# Side-chain requirements of a minibinder against a Macrostomum lignano WH1 domain

## The starting design and its footprint

The starting design is a helical minibinder of 79 residues that lies against strands and loops of a WH1 domain-containing protein from Macrostomum lignano. All structures and substitution effects described here come from computation, and none has been measured by experiment.

The target sequence is: LWAEVFTASDNDEAWRRLSDDVVPLNITADHGRCGLLLRLEAKDNRRSEPVLLADVDQRATRMFQATDCFVYWKDEERKCNYGLNFAATGDAEKFMDCFA

The starting binder sequence is: MSAEERLELFRRLMRGFKALMREFIKATGREVPFETYLEVRLLIFRAADEGLSSEESIRRVLEEAARILREAERRALAQ

Co-folded model of the target and the binder:
């Protein structure tokens, strides 16, 4: 999957870019004690640190879709929103299917 | 068209869009409004998904992106 990564503060819908370009997004299952957590990792190969590294509860996290390619959710732990702007329709659908 | 070819088309369209956004900032002193950014991004997303890779198609997509940005520029400067 390939997406641009954005963030906004909890009470501010002013989205800020976290990546300069689309970056690879990897989704892996992580076995949580109470359910399935999905680890989201977005990392630009030109940098050592991931742009996004988060564990998201597959069943509890509400995903919102603002356009065919832009999906966002609230991270309660960090008190912010994250957004993904996908390069391809198939990728946005694959991502959303992880949380259906 | 392969997924790799669609990604490369997407990146080519994004290079053109980035140039247009730089011109917007130069003209207005402000970043492109996020709503306008999303509008053009959806246009590019659809073009790449449909495989519209001819030089004519790329030119037409970027001309429409430019039109959208000029409208946003006019609104920004009218205030």
């Amino acid at each position: 999957l390939w997406a641009e990564v954005f963030t906004a503060s909890d009470n501010d819908e002013a989205w800020r870019r976290l990546s300069d370009d689309v970056v690879p997004l990897n989704i892996t299952a992580d076995h949580g004690r109470c359910g399935l957590l999905l680890r989201l990792e977005a990392k630009d190969n030109r940098r050592s640190e991931p742009v996004l590294l988060a564990d998201v509860d597959q069943r509890a996290t509400r995903m919102f879709q603002a356009t065919d390619c832009f999906v966002y959710w609230k991270d309660e732990e960090r008190k912010c929103n994250y957004g993904l702007n996908f390069a391809a329709t198939g990728d946005a659908e694959k991502f959303m299917d992880c949380f259906a | 068209m392969s997924a790799e070819e669609r990604l490369e088309l997407f990146r080519r369209l994004m290079r053109g869009f980035k140039a247009l956004m730089r011109e917007f900032i130069k003209a207005t002193g402000r970043e492109v409004p996020f709503e306008t950014y999303l509008e053009v991004r959806l246009l590019i997303f659809r073009a790449a998904d449909e495989g519209l890779s001819s030089e004519e198609s790329i030119r037409r997509v970027l001309e429409e992106a430019a039109r959208i940005l000029r409208e946003a520029e006019r609104r920004a400067l009218a205030q």

Helix 1 of the binder rests Leu7 on target Trp2 and Phe10 on target Val22 and Ala87, while its Arg11 forms a salt bridge with target Asp21. Helix 2 supplies the remaining contacts. At one end, binder Phe34 meets an aromatic patch made of target Phe6, Trp15 and Phe70, with binder Leu38 also lying against Phe70. Binder Tyr37 and Arg41 converge on target Glu4. Further along, binder Phe45 covers the target loops around Cys69 and Ala87, binder Arg46 pairs with target Asp68, and binder Asp49 hydrogen-bonds to target Thr89.

Each mutant is made from, and compared with, the current lead, meaning the best design so far.

## Helix 2 and its neighbouring segments

In the presence of Val40→Ile and Asp49→Glu together, predicted binding to the target appears unaffected. Position 40, on helix 2, has no persistent target contact with either side chain. Glu49 preserves the hydrogen bond that Asp49 makes to target Thr89, and its longer side chain also rests against that residue. The added contact brings no evident benefit in this pairing, and neither substitution is retained.

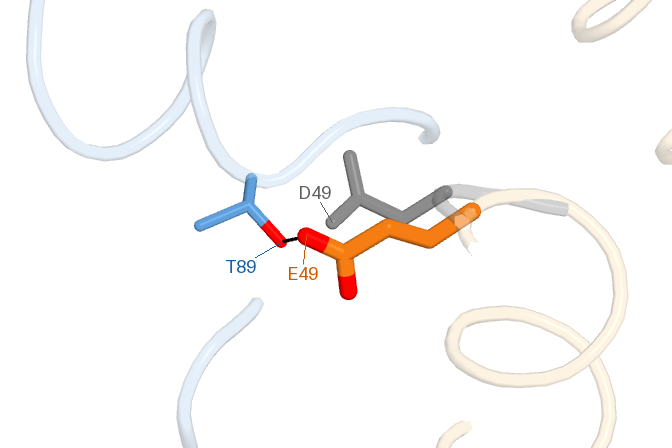
Asp49→Glu beside target Thr89, with the old side chain in gray, the new one in orange and the target in blue. Throughout, dashed lines are the polar contacts of just the one model drawn; the description keeps to bonds found in a majority of the models.

The Lys26→Arg variant is predicted to bind about as strongly as the current lead. Neither residue at this helix 1 position engages the target consistently, and both carry a positive charge, so the interface probably registers little difference. Lys26 stays.

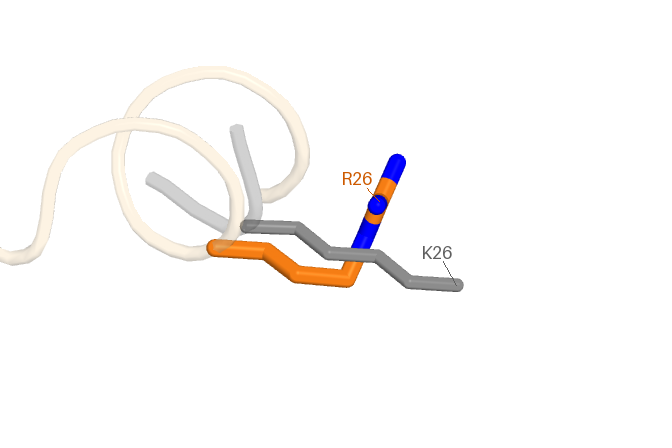
Lys26→Arg, with no target residue near enough to be shown.

Ser53→Gly neither helps nor hurts modelled binding. The position lies in a binder loop and has no lasting contact with the target before or after. Glycine generally makes a backbone more flexible, but any such effect goes unnoticed here, and the serine is kept.

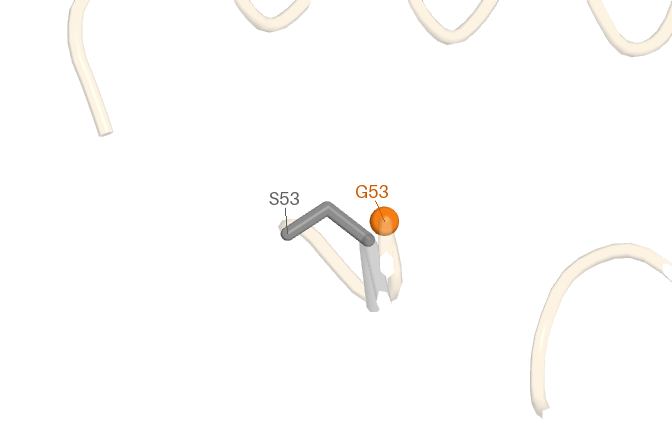
Ser53→Gly, with no target residue in drawing range.

## The polar network around target Glu4

With Arg41→Gln, predicted binding appears diminished. Binder Arg41, on helix 2, forms a salt bridge with target Glu4, hydrogen-bonds to the backbone of target Asn85 and Phe86, and leans against Asn85. The mutant cannot be placed reliably on the target, so its contacts are unknown. Glutamine is shorter and uncharged, and presumably cannot replace a guanidinium group that serves both an acid and the backbone of a strand. The substitution is discarded.

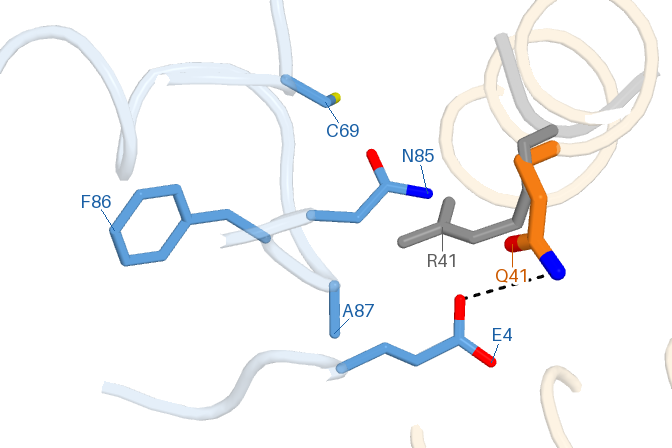
Arg41→Gln among target Glu4, Cys69, Asn85, Phe86 and Ala87.

The Arg41→Asn variant probably binds less strongly, according to the prediction, and is also set aside. Asparagine offers the same amide as glutamine on a still shorter stem, and again no trustworthy binding arrangement emerges. The two mutants suggest that hydrogen-bonding capacity alone is insufficient here. Arginine's reach, its charge or both seem necessary, although these substitutions cannot separate the two properties.

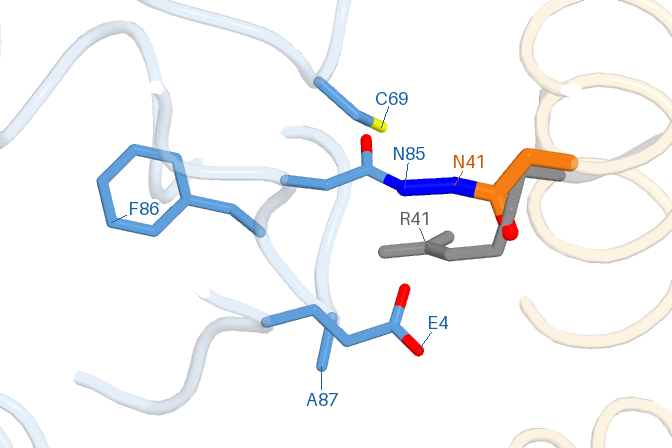
Arg41→Asn with target Glu4, Cys69, Asn85, Phe86 and Ala87.

Tyr37→Ala hurts computed binding. One helical turn from Arg41, binder Tyr37 hydrogen-bonds to target Glu4 and Arg17 and lays its ring against target Phe6. Tyrosine suits this boundary between charged and aromatic surface because its hydroxyl and ring can each serve one side. Alanine has neither, which may explain why the mutant's position on the target is uncertain. The starting design remains the current lead.

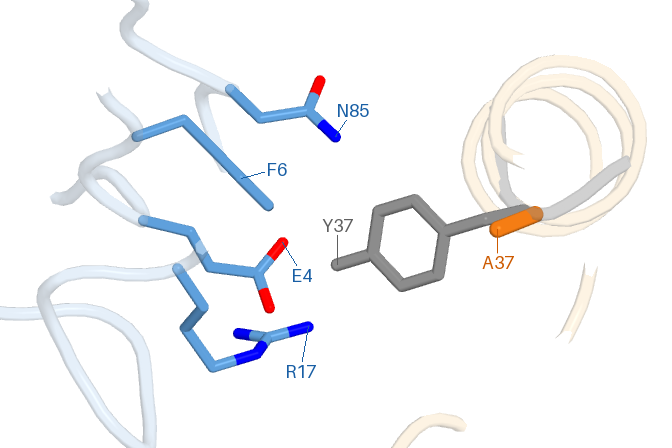
Tyr37→Ala, overlaid on the earlier design's pose, with target Glu4, Phe6, Arg17 and Asn85.

## The aromatic patch and the target loops

In the presence of Phe34→Val, modelled binding appears enhanced. The smaller side chain still contacts target Phe6 and Trp15 but no longer reaches Phe70. Its neighbours on helix 2 adjust: Tyr37 now presses against target Glu4 and Arg17, and Leu38 against target Phe6, while Arg41 stops leaning on target Asn85. One interpretation is that, in this particular background, less bulk at position 34 lets the helix settle differently. The mutant becomes the current lead.

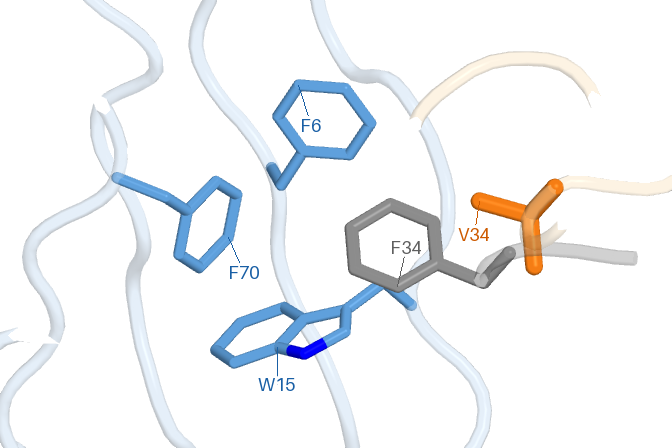
Phe34→Val at target Phe6, Trp15 and Phe70.

The Asp49→Glu variant of this new lead is expected to bind less strongly. Asp49 hydrogen-bonds to target Thr89, whereas the glutamate mutant yields no dependable model of the complex. The same substitution was tolerated alongside Val40→Ile in the starting design, so its effect seems to depend on the surrounding sequence. The contacts do not reveal why, and Asp49 is kept.

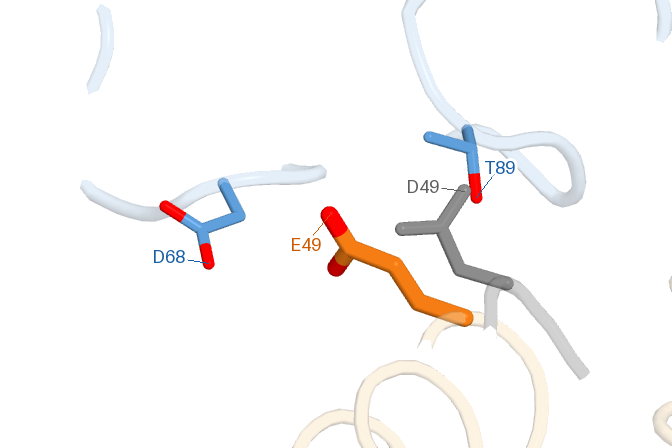
Asp49→Glu near target Asp68 and Thr89.

Glu8→Ala makes no appreciable difference to predicted binding. Although it adjoins binder Leu7 on helix 1, position 8 has no stable target contact as either residue. Consecutive side chains in a helix point in different directions, so a neighbour of an interface residue can be dispensable for recognition. The current lead is unchanged.

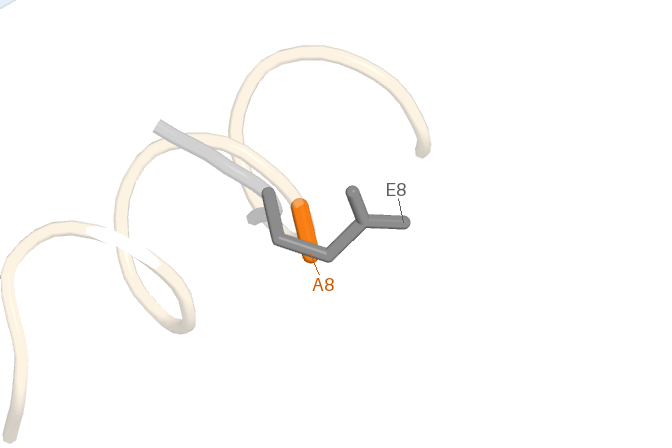
Glu8→Ala, with no target residue close enough to appear.

With Phe45→Ala, predicted binding appears greatly enhanced. In the current lead, binder Phe45 spreads across target Asp68, Cys69, Ala87, Ala88 and Thr89, whereas alanine only grazes Cys69, Ala87 and Thr89. A salt bridge between binder Lys18 and target Asp21 also disappears, as does the contact of binder Leu42 with target Thr67.

These losses do not themselves explain the gain. A plausible inference is that the ring is too bulky for the space between helix 2 and the two target loops, so that its broad contact reflects crowding. Ala45 is carried forward together with Val34.

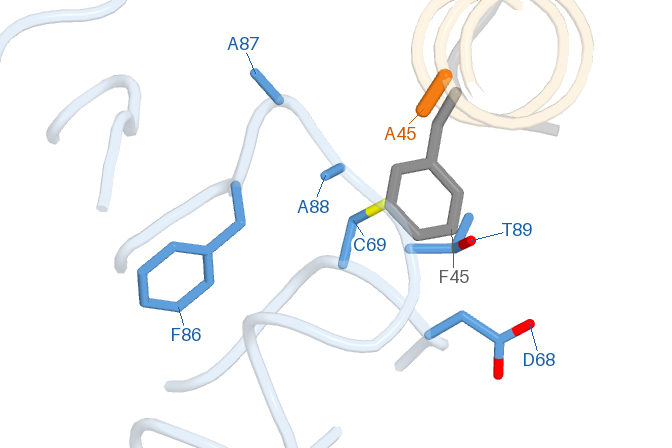
Phe45→Ala facing target Asp68, Cys69 and Phe86 through Thr89.

The Arg11→His variant probably binds as strongly as the current lead in the model. Binder Arg11 forms a salt bridge with target Asp21, while the shorter, largely neutral histidine merely brushes target Asp21 and Val22. Binder Lys18, however, regains its salt bridge to Asp21. This may compensate, with helix 1 supplying a positive partner from another position. The substitution is not adopted.

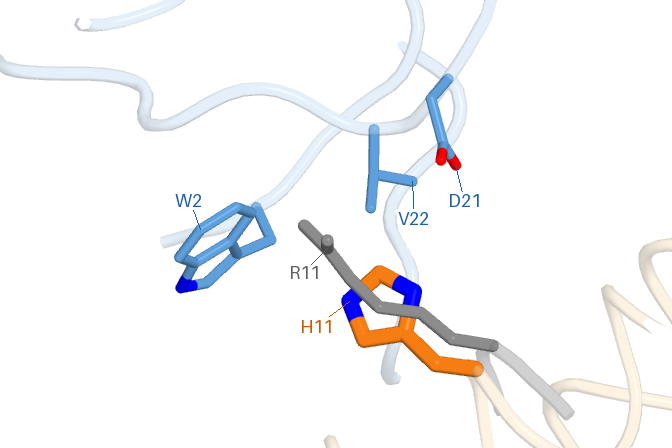
Arg11→His near target Trp2, Asp21 and Val22.

The combination of Val34→Phe and Glu39→Arg helps computed binding. Val34 by now makes only glancing contact with target Phe6 and Trp15, and the restored phenylalanine sits against both and reaches Phe70. Binder Leu38 gains contact with target Thr67, while binder Tyr37 no longer presses on target Arg17. Position 39 reverses its charge without a persistent target contact in either form.

Refilling the aromatic patch is an appealing explanation, but the substitutions arrive together and neither can be credited alone. Since valine was favoured while Phe45 was present, the preferred size at position 34 may depend on how the rest of helix 2 sits. The mutant, with Phe34, Arg39 and Ala45, becomes the current lead.

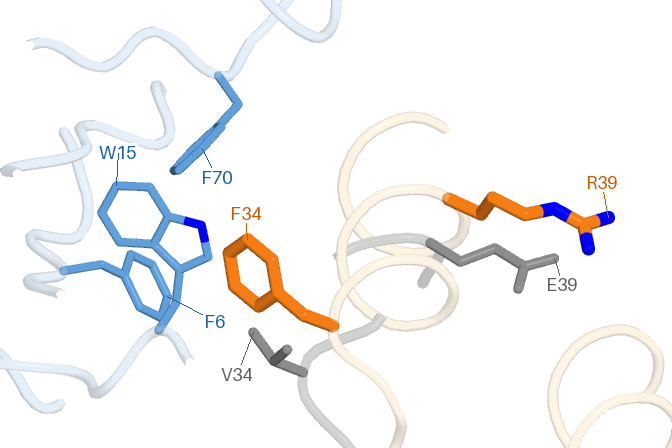
Val34→Phe, from the mutant that also carries Glu39→Arg, with target Phe6, Trp15 and Phe70.

## Around the helical bundle

When Lys26→Arg is introduced into this lead, predicted binding appears unaffected. As in the starting design, neither basic side chain holds a contact with the target, so the altered helix 2 seems to give this helix 1 position no new role. Lysine is retained.

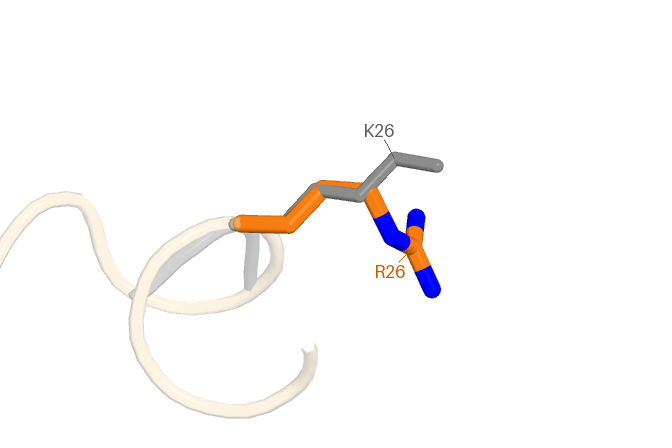
Lys26→Arg in the current lead, with no target residue nearby to draw.

The Val61→Thr variant is expected to bind about equally well. This substitution on helix 3 replaces a methyl group with a hydroxyl while preserving the branched shape. Neither residue has a sustained target contact, consistent with the unchanged outcome, and Val61 stays.

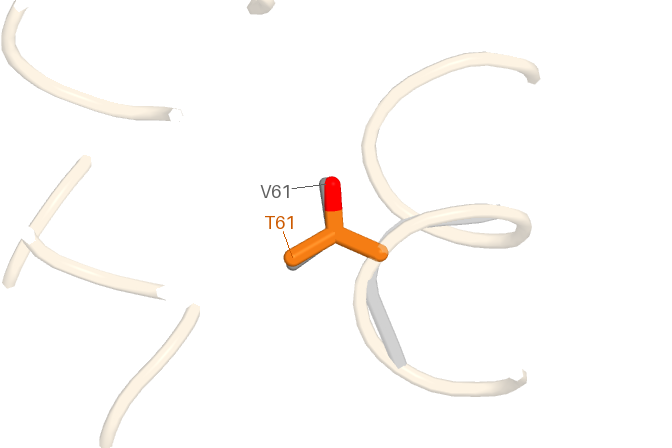
Val61→Thr, with no target residue within drawing distance.

Glu50→Ala neither improves nor weakens modelled binding. Position 50 follows Asp49 on helix 2 but does not share its hold on the target, as either glutamate or alanine. Its negative charge therefore seems unimportant for recognition, and the substitution is not taken up.

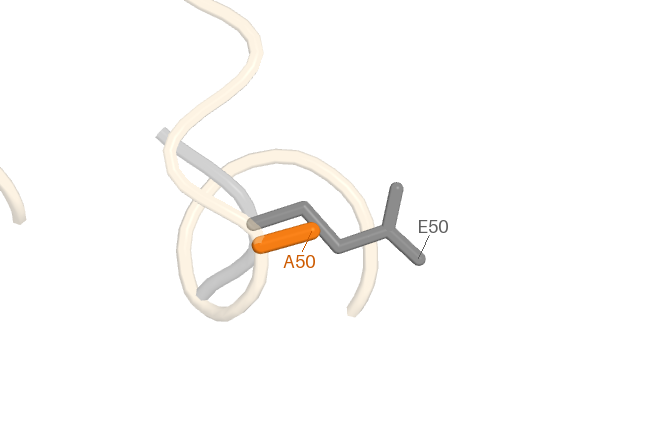
Glu50→Ala, shown without target residues because none lies close enough.

## The target surfaces at Ala87 and Phe70

In the presence of Phe10→Met, computed binding appears diminished. On helix 1, binder Phe10 spans target Val22 and Ala87, nonpolar residues from separate loops. Methionine keeps the contact with Val22 but loses Ala87. Hydrophobicity alone thus seems insufficient, perhaps because a narrow, flexible chain bridges the loops less well than a broad ring. Phe10 is kept.

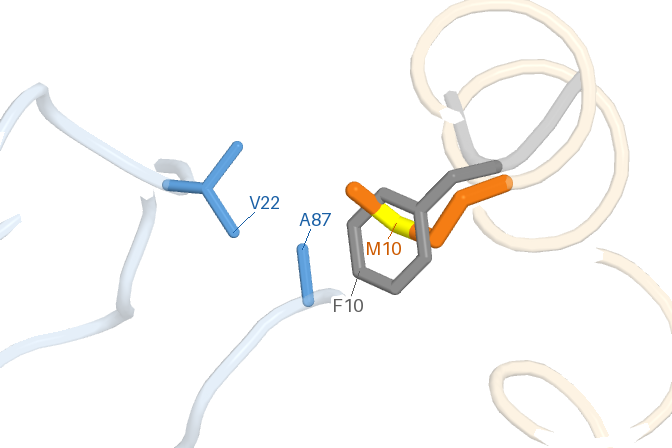
Phe10→Met beside target Val22 and Ala87.

The Asp49→Glu variant of the current lead is predicted to bind as strongly as its parent. Asp49 here hydrogen-bonds to both the side chain and the backbone of target Thr89. Glutamate maintains these interactions, adds a hydrogen bond to the backbone of target Gly90, and rests against Ala88 and Thr89. Despite this wider reach, it has given no advantage in any background tried, and aspartate remains.

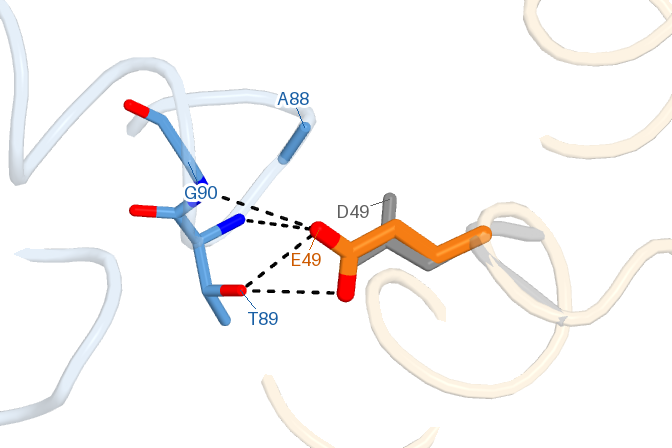
Asp49→Glu alongside target Ala88, Thr89 and Gly90.

Phe10→Glu hurts predicted binding. Glutamate makes only marginal contact with target Val22 and Ala87, which the ring had covered. Binder Leu7 also leaves target Trp2, binder Arg11 loses its salt bridge with target Asp21, and binder Arg41 loses its hydrogen bond to the target Asn85 backbone. Binder Arg6 gains a hydrogen bond to the target Ala87 backbone and a contact with Ala88, evidently without making up the deficit. Like methionine, glutamate fails to span the nonpolar site, and its charge is probably a further liability. The mutant is discarded.

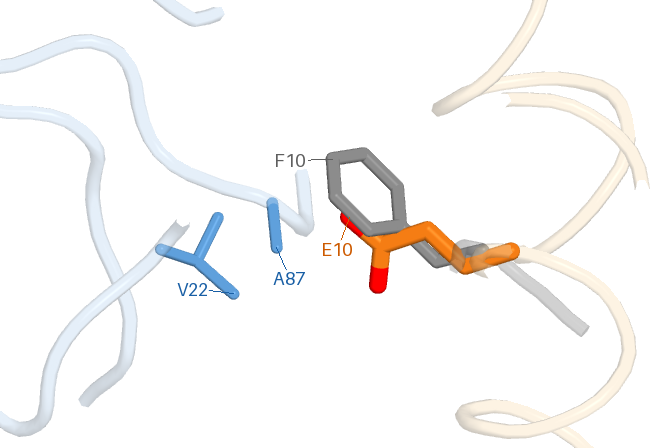
Phe10→Glu with target Val22 and Ala87.

With Leu38→Trp, modelled binding appears sharply diminished. Binder Leu38 lies against target Thr67 and Phe70. Tryptophan keeps both contacts and extends to target Ala66, but the adjacent binder Tyr37 no longer presses on target Glu4. The large indole may wedge helix 2 out of its preferred position, although the modest contact changes do not fully account for so large a penalty. Leucine is retained.

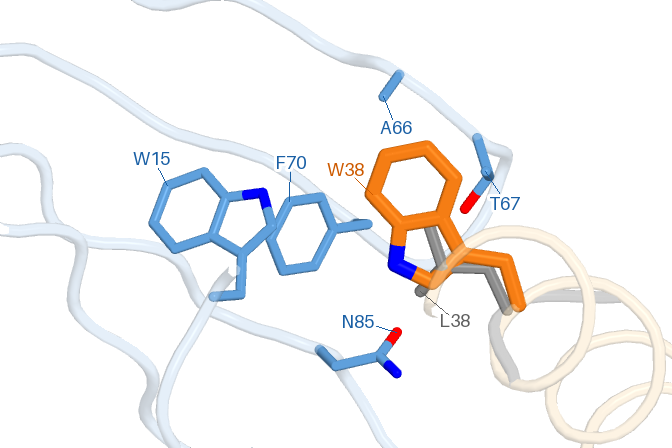
Leu38→Trp among target Trp15, Ala66, Thr67, Phe70 and Asn85.

## The resulting interface

The best design overall differs from the start only by Glu39→Arg and Phe45→Ala, position 34 having returned to phenylalanine. It is predicted to bind far better than the starting design, and its interface is modelled with confidence.

Its sequence is: MSAEERLELFRRLMRGFKALMREFIKATGREVPFETYLRVRLLIARAADEGLSSEESIRRVLEEAARILREAERRALAQ

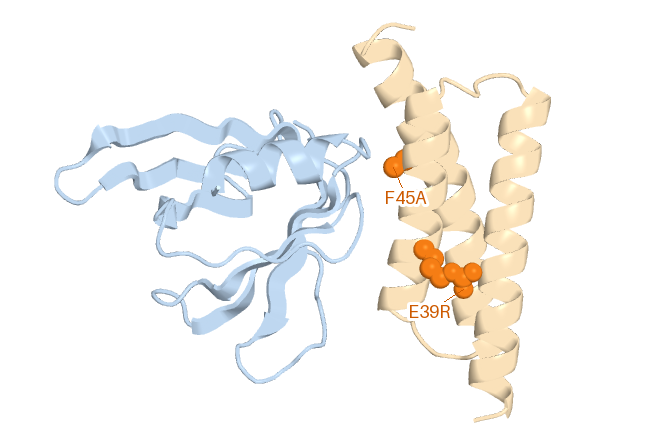
The final complex, with the target in pale blue, the binder in pale orange and the side chains that differ from the start as orange spheres.

The predictions favour a binder anchored by helix 2, with Arg41 reaching target Glu4 and the Asn85–Phe86 backbone, and Tyr37 joining target Glu4 and Arg17 to Phe6. They also favour an aromatic ring at binder position 10 across target Val22 and Ala87, a moderately sized hydrophobe such as leucine at position 38, and a small side chain at position 45. With Ala45 in place, Phe34 is preferred on the aromatic patch, though that evidence comes only in combination with Arg39.

Aspartate at binder position 49 suffices for target Thr89, and the positive partner for target Asp21 can apparently come from binder position 11 or 18. Binder Leu7 on target Trp2 and binder Arg46 on target Asp68 complete the interface but remain untested. The substitutions tried at binder positions 8, 26, 50, 53 and 61 matter little.

The models argue against short neutral amides at position 41, alanine at 37, methionine or glutamate at 10, and large rings at 38 or 45. Against this target, a side chain that fits its space appears to count for more than one that simply touches more surface.